A methionine lay on a strand in the middle of the binding site on YdfZ, a putative selenoprotein from Escherichia coli. Around it were arginines, a threonine and loops with backbone groups available for hydrogen bonding.

Target sequence: MTTYDRNRNAITTGSRVMVSGTGHTGKILSIDTEGLTAEQIRRGKTVVVEGCEEKLAPLDLIRLGMN

Starting design, a helical minibinder of 94 residues: SSAAAIRRFAREGLRLLRRPGFDPDELERLKRSLPIPPGSPADLAIDYIVQGLREGLLTREDAADFIQALVEAGAEEAREVVEQAVRRRRAAAQ

This is the structural model for those sequences.
């Protein structure tokens, strides 16, 4: 499942991301998609990030992967 | 441009971090070889990354994440988050 981060870069399960504002980094473990439009997924707290107890919005994530 | 210098720093800096004999001073020298304005958010962020590595407060993986953030999050946000991380870890090491 693919959605888009703050910069409109594609993110999916396994993508390494930084949380905007806090600087926490981790891999995406899952993205909630059931019953949601693409817009709802991107703006909603739909993403589980490794080491974060609360779900985060794709819009608050920054994909790392410049290599 | 400044953005181009930051992107070059990130590309080469990530390569330096992967070398078995990596020395944090290599990142400082790389920064000085590029037209990154002194006192800019990028300049300060890199200084915190180098200091964090020298003090053992950041792993190479931490440094790689912060270097990537210079490009992907922007230099100002990268400076804020790396500064906070280094200061918190330095305090915790007391």
């Amino acid at each position: 499942m693919t959605t888009y981060d703050r910069n409109r870069n594609a993110i999916t399960t396994g993508s390494r991301v930084m949380v905007s504002g806090t600087g926490h980094t981790g891999k995406i473990l899952s993205i909630d998609t059931e019953g949601l439009t693409a817009e709802q997924i991107r703006r909603g707290k739909t993403v589980v990030v490794e080491g974060c107890e609360e779900k985060l919005a794709p819009l608050d994530l920054i994909r790392l992967g410049m290599n | 441009s400044s953005a181009a210098a930051i992107r070059r720093f990130a590309r080469e800096g990530l390569r330096l971090l992967r070398r078995p004999g990596f020395d944090p001073d290599e990142l400082e020298r790389l920064k000085r070889s590029l037209p990154i304005p002194p006192g800019s958010p990028a300049d300060l962020a890199i200084d915190y990354i180098v200091q964090g590595l020298r003090e053992g407060l950041l792993t190479r993986e931490d440094a790689a994440d912060f270097i990537q953030a210079l490009v992907e999050a922007g230099a100002e946000e990268a400076r804020e988050v790396v500064e906070q991380a280094v200061r918190r870890r330095r305090a915790a090491a007391q």

All structures were models, and every effect on binding was predicted from them rather than measured.

At the start, the binder's helix 4 made most of the interface. Its D65 formed a salt bridge with target R16, hydrogen-bonded to T25 and lay against T25 and L64. Binder Q68 met target L64 and the G65 backbone, A69 rested on target M18, and E72 and A73 made backbone hydrogen bonds to target N7 and R6, respectively. On helix 5, E77 paired with target R6 and hydrogen-bonded to S20 and the G21 backbone, while V81 covered target G23. From helix 1, A10 touched target M66.

F66->L + E77->N weakened the modelled interaction relative to the starting design. Binder F66 had only grazed target M18, whereas E77 had held a salt bridge to target R6 that a shorter, neutral asparagine could not reproduce. That loss was a plausible cause, but the variant had no reliable pose and the two mutations were not separated.

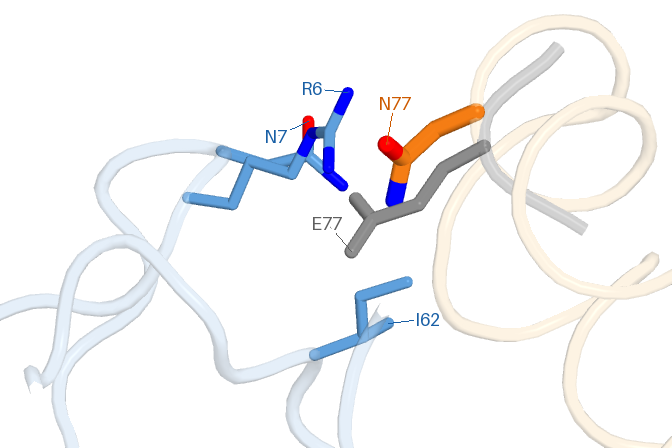
Binder E77->N near target R6, N7 and I62, with the old binder laid onto the new pose, the old side chain gray, the new one orange and target residues blue. Throughout, dashed lines are the polar contacts of just the one model drawn; the description keeps to bonds found in a majority of the models.

With E72->Y, predicted binding also got weaker. The glutamate had made a backbone hydrogen bond to target N7, and the tyrosine variant could not be placed with confidence. A bulky ring may have been hard to accommodate at this point on helix 4.

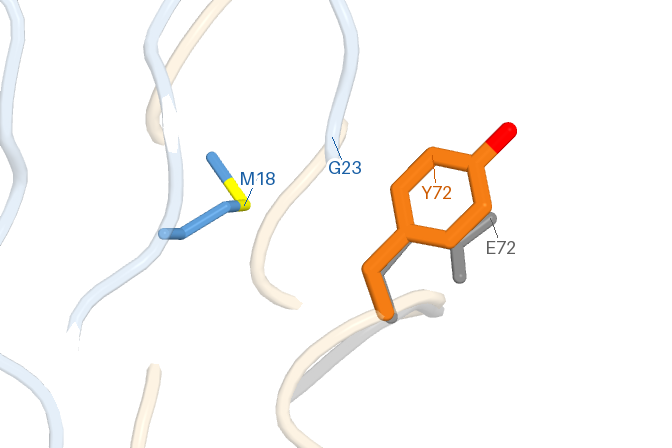
Binder E72->Y with target M18 and G23, the old binder superimposed on the new pose.

D65->W + V71->Y + V81->L gave a weaker modelled interaction. Tryptophan removed the charge that had paired with target R16, leucine enlarged the side chain over target G23, and tyrosine replaced a valine with no lasting target contact. No dependable pose emerged, so the loss could not be assigned to any one of these larger residues.

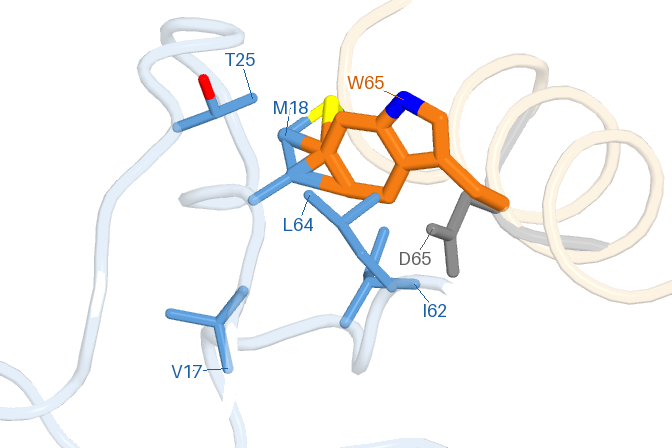
Binder D65->W with target M18, T25, I62 and L64, the old binder overlaid on the new pose.

E72->S left predicted binding about the same. The binder shifted, and serine hydrogen-bonded to the backbone of target R63 and G65 in place of the bond to N7. On helix 1, binder R7, R11 and L14 all gained contact with target M66. These new contacts brought no net advantage, and the starting design remained the running best.

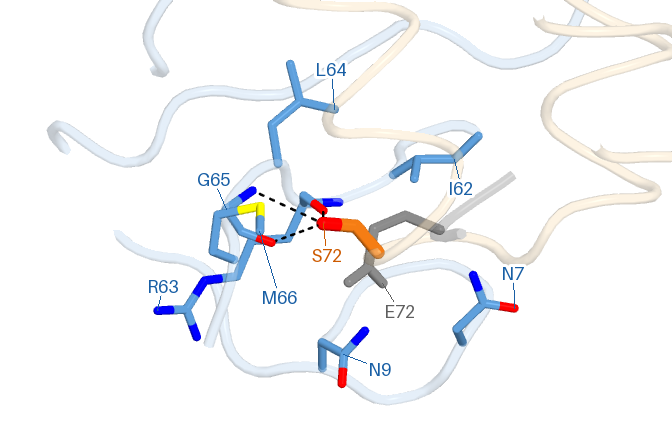
Binder E72->S among target N7, R63, G65 and M66.

The computed interaction weakened with L14->H + D65->Q. Binder L14 had only brushed target M66, while D65 had engaged target R16, T25 and L64. Glutamine can hydrogen-bond but cannot form a salt bridge, so the missing charge was a reasonable suspect, as with tryptophan. The pose was uncertain, however, and the histidine may have contributed.

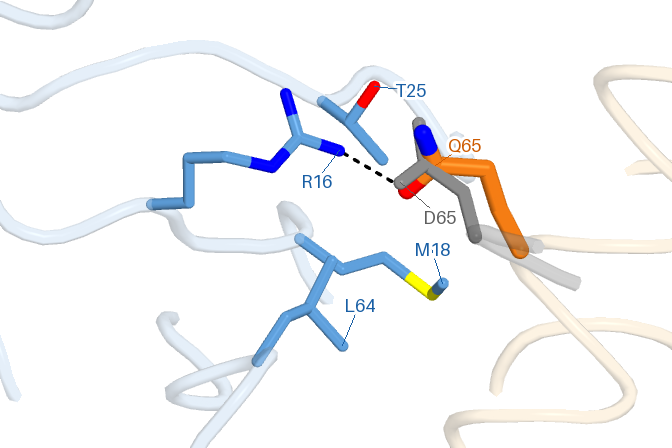
Binder D65->Q beside target R16, M18, T25 and L64.

Q68->E + E72->N strengthened the modelled interaction and became the running best. In a shifted pose, binder N72 made a backbone hydrogen bond to target N9 and bonded to the backbone of R63 and G65. Binder E68 kept the bond to target G65 but lay against M66 instead of L64. Elsewhere, binder L14 settled onto target M66, and E77 added contacts with target R6 and N7. Asparagine's short amide can both donate and accept hydrogen bonds, which may have suited the exposed backbone, though serine had made similar bonds without a gain and the credit belonged to the pair.

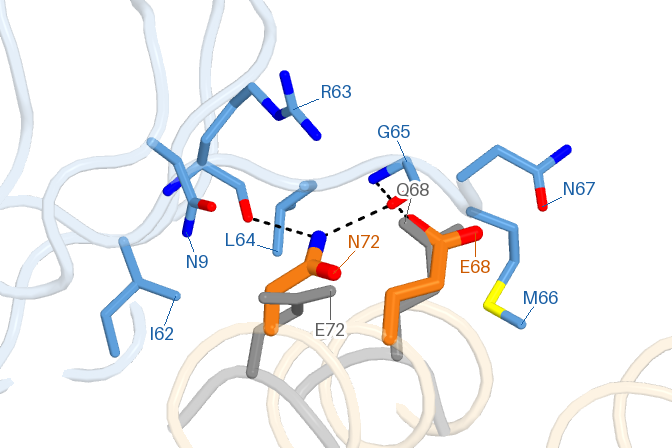
Binder Q68->E + E72->N with target N9, R63, L64, G65 and M66.

L14->R + E68->Q + V81->A made predicted binding slightly stronger, and all three were carried forward. The pose moved again. Binder R14 skimmed target G65, M66 and N67, the restored Q68 returned to target L64, and A81 sat on target G23, whereas the valine had by then lain against M18 and S20. Binder N72 gained a backbone bond to target N7, but A10 left target M66 and D65 left target T25. A small alanine may have fitted closely against the glycine, although no mutation was isolated. Glutamate at binder position 68 was evidently dispensable in this combination.

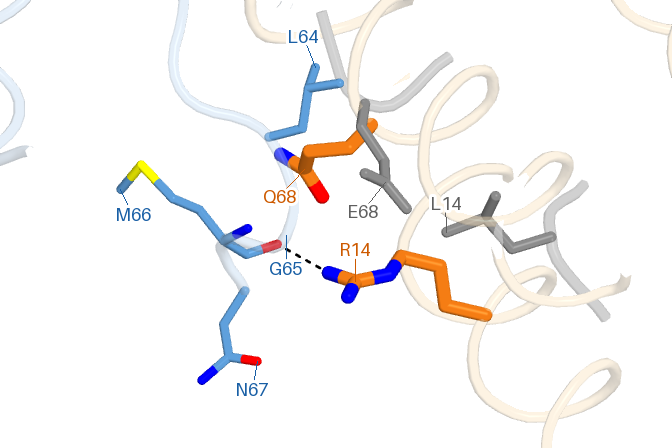
Binder L14->R + E68->Q beside target L64, G65, M66 and N67.

After D62->T, the modelled interaction was slightly weaker. The aspartate on helix 4 had made no persistent contact, and threonine just reached target T25. Binder D65 also recovered its hydrogen bond and packing with T25, so the contacts did not explain the small decline.

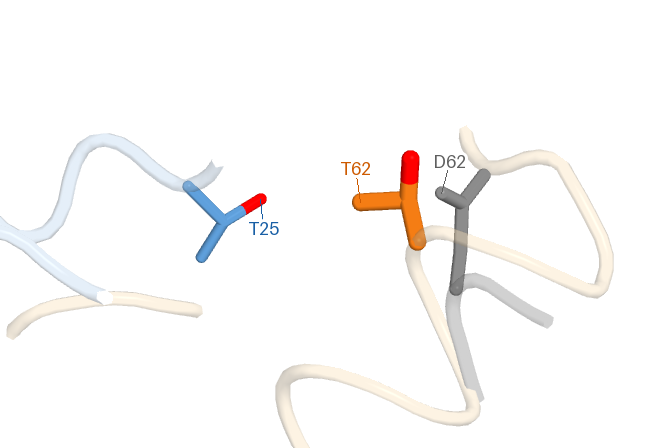
Binder D62->T next to target T25.

F66->Y produced a stronger predicted interaction and joined the running best. The binder's phenylalanine had been lying against target T25; tyrosine kept that contact and added a hydrogen bond to the backbone of target G23. Binder D65 regained target T25, while E77 lost its bond to target S20. The only chemical difference was a hydroxyl, which probably suited a ring whose edge lay near polar backbone.

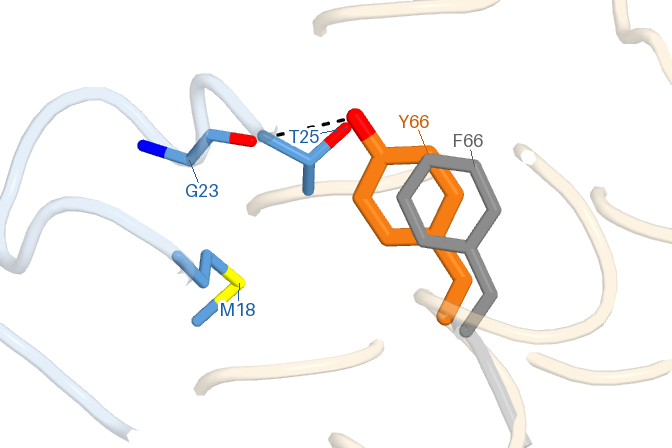
Binder F66->Y with target M18, G23 and T25.

N72->I + A73->Y made the modelled interaction far weaker. Binder N72 had bonded to target N7 and the R63 backbone, and the A73 methyl group had rested on target I62. Isoleucine removed the side chain's ability to hydrogen-bond, and tyrosine put a large ring where a methyl had been. Either could have disrupted the fit, and no trustworthy pose was available to distinguish them.

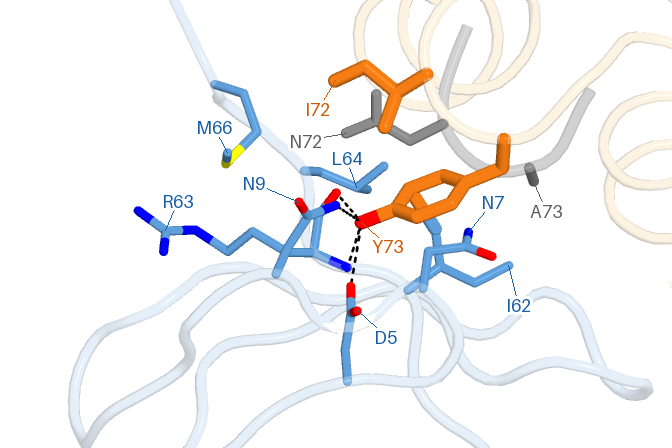
Binder N72->I + A73->Y among target N7, N9, I62 and R63.

Predicted binding fell with R14->L + K31->R + Q84->F. Binder position 14 exchanged faint contacts with target G65 and M66 for one with N67. Position 31, on helix 2, made no steady contact either way, and F84 merely grazed target T22, where glutamine had grazed G21 and T22. Binder R18 and A64 even gained contacts with target N67 and M66, respectively, leaving no clear structural reason for the loss.

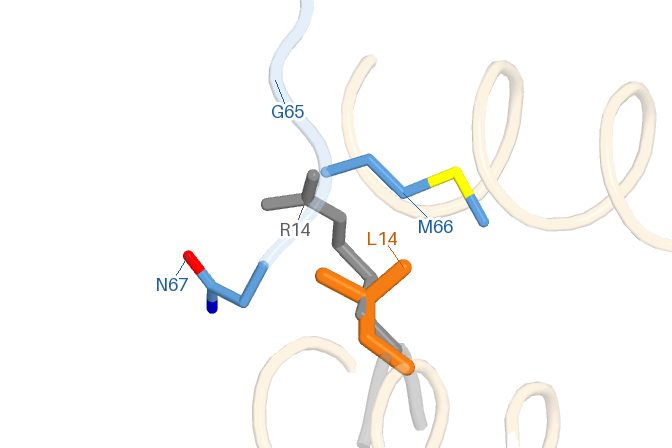
Binder R14->L near target G65, M66 and N67.

R14->S slightly weakened the computed interaction. Serine lost the arginine's light touch on target G65 and M66. Binder Q68 and N72 picked up contacts with target G65, but Y66 lost its hydrogen bond to target G23. A long, positive side chain may have been modestly useful near the target's C-terminus, although no salt bridge was seen there.

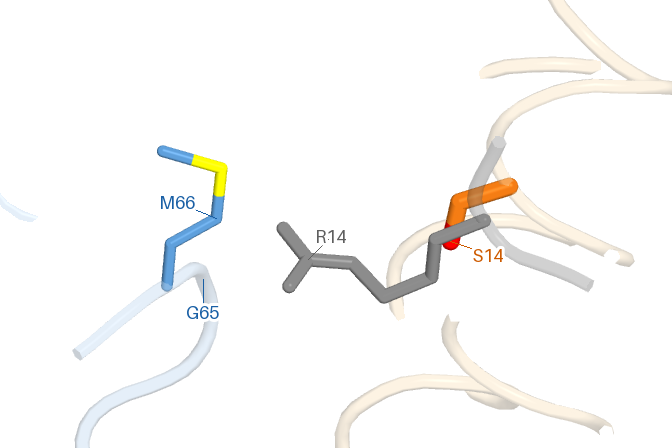
Binder R14->S with target G65 and M66.

R14->T likewise left the modelled interaction a little weaker. Threonine rested against target M66, which arginine had only skimmed, and binder R18 and A64 joined it. Across the interface, binder D65 lost target T25 and Y66 lost its bond to target G23. Closer packing around M66 apparently did not make up for what was given away.

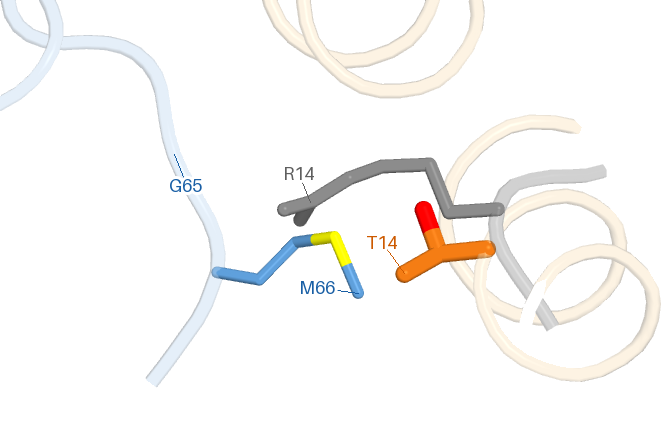
Binder R14->T beside target G65 and M66.

R11->E made no appreciable difference to predicted binding and was not kept. Neither residue held a contact with the target, which probably explained why this helix 1 position tolerated a charge reversal. Binder A73 gained a backbone bond to target R6 while Y66 lost its bond to target G23, suggesting that the tyrosine's bond was not essential in itself.

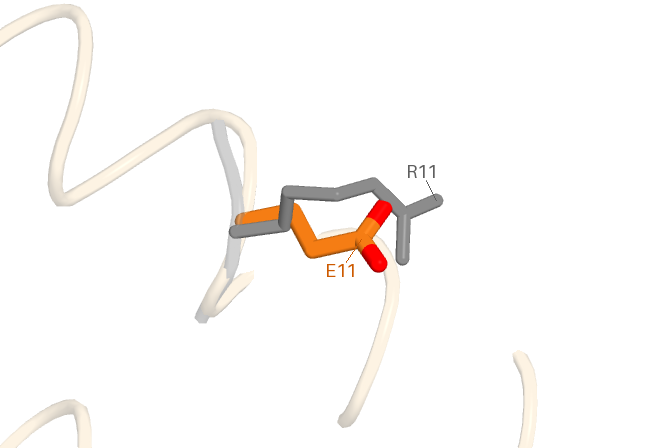
Binder R11->E, with no target residue close enough to be drawn.

With E77->I, the modelled interaction got weaker. The glutamate had formed a salt bridge with target R6 and lain against M18, and isoleucine scarcely reached either. New hydrogen bonds from binder R14 and N72 to the backbone of target N67 and L64 did not compensate. Together with the earlier variant containing E77->N, this suggested that the position needed glutamate's reach and negative charge.

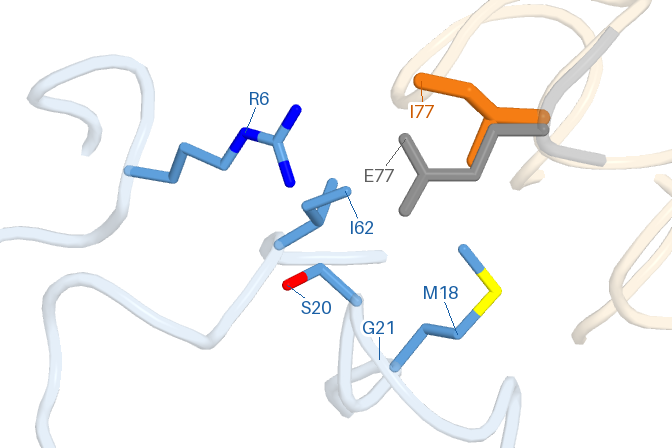
Binder E77->I among target R6, M18, S20 and G21.

A73->M sharply weakened predicted binding. Alanine had sat against target I62, and with methionine the binder found no reliable placement. Even a flexible hydrophobic side chain seemed too large here, so the tyrosine tried earlier at this position could have been harmful on its own.

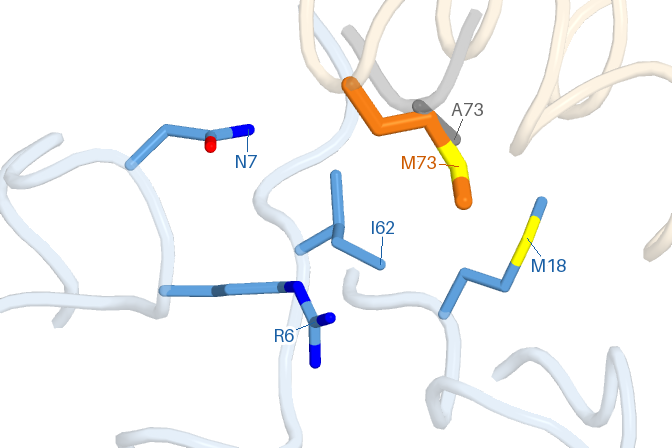
Binder A73->M with target R6, N7, M18 and I62.

The computed interaction was essentially unchanged by Q84->S, and the running best kept its glutamine. That helix 5 residue had only brushed target G21 and T22, and serine made no lasting contact, consistent with a peripheral position. Binder A73 gained a backbone bond to target R6, while D65 and Y66 lost their hydrogen bonds to target T25 and G23 at no evident net cost.

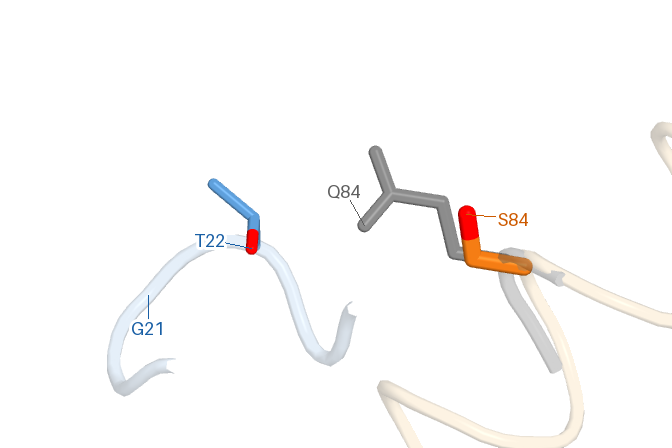
Binder Q84->S near target G21 and T22.

A73->I gave a much weaker modelled interaction. Isoleucine kept the contact with target I62 and added M18, and binder Q84 came to rest on target T22. Its neighbours on helix 4, however, lost their holds: Q68 on target L64, A69 on target M18 and N72 on target N7. The branched side chain probably propped the helix away from the surface, in keeping with the large losses in every variant that enlarged this alanine.

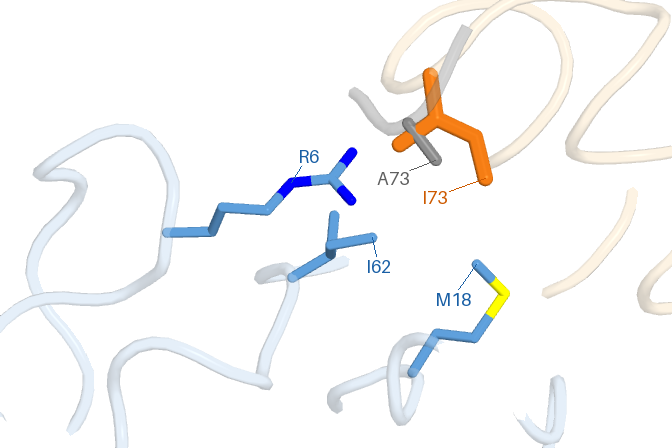
Binder A73->I beside target R6, M18 and I62.

The best design overall was the one reached with F66->Y, differing from the start by L14->R + F66->Y + E72->N + V81->A. Its predicted interaction was far stronger than the starting design's, and its interface was modelled with moderate confidence.

Final sequence: SSAAAIRRFAREGRRLLRRPGFDPDELERLKRSLPIPPGSPADLAIDYIVQGLREGLLTREDAADYIQALVNAGAEEAREAVEQAVRRRRAAAQ

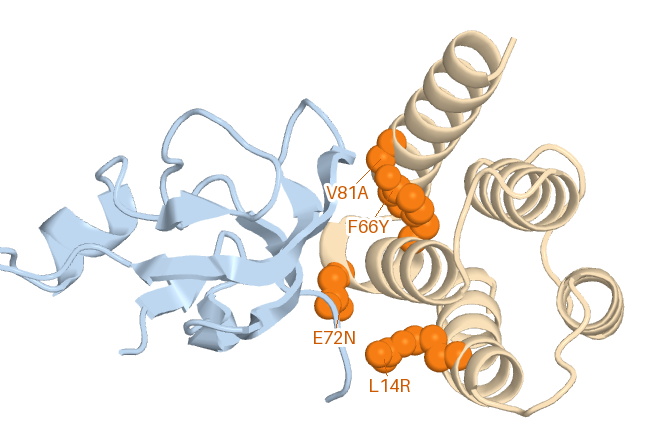
The whole final complex, with the target pale blue, the binder pale orange and the side chains that differ from the start as orange spheres.

The predictions favored a binder with small residues at the centre of the interface and acidic ones facing target R6 and R16. The central binder residues were A69 on target M18, A73 on target I62, and A81 on target M18 and G23, although only A73 was varied alone. Among the acids, binder E77 paired with target R6 and had direct support from a single mutation. Binder E61 and D65 both paired with target R16, but E61 was never varied and D65 changed only alongside other residues.

Around that centre, the models preferred side chains able to bond to the target's backbone: tyrosine at binder position 66, lying on target T25 and reaching G23, and a compact polar residue such as asparagine at position 72, reaching target R63. Binder Q68 covered target L64, and arginine held a small advantage at binder position 14. The predictions argued most strongly against enlarging binder A73, and also against bulk at position 72 or removing the acids at 65 and 77. Extra contacts with target M66 and N67 were not in themselves a sign of stronger predicted binding.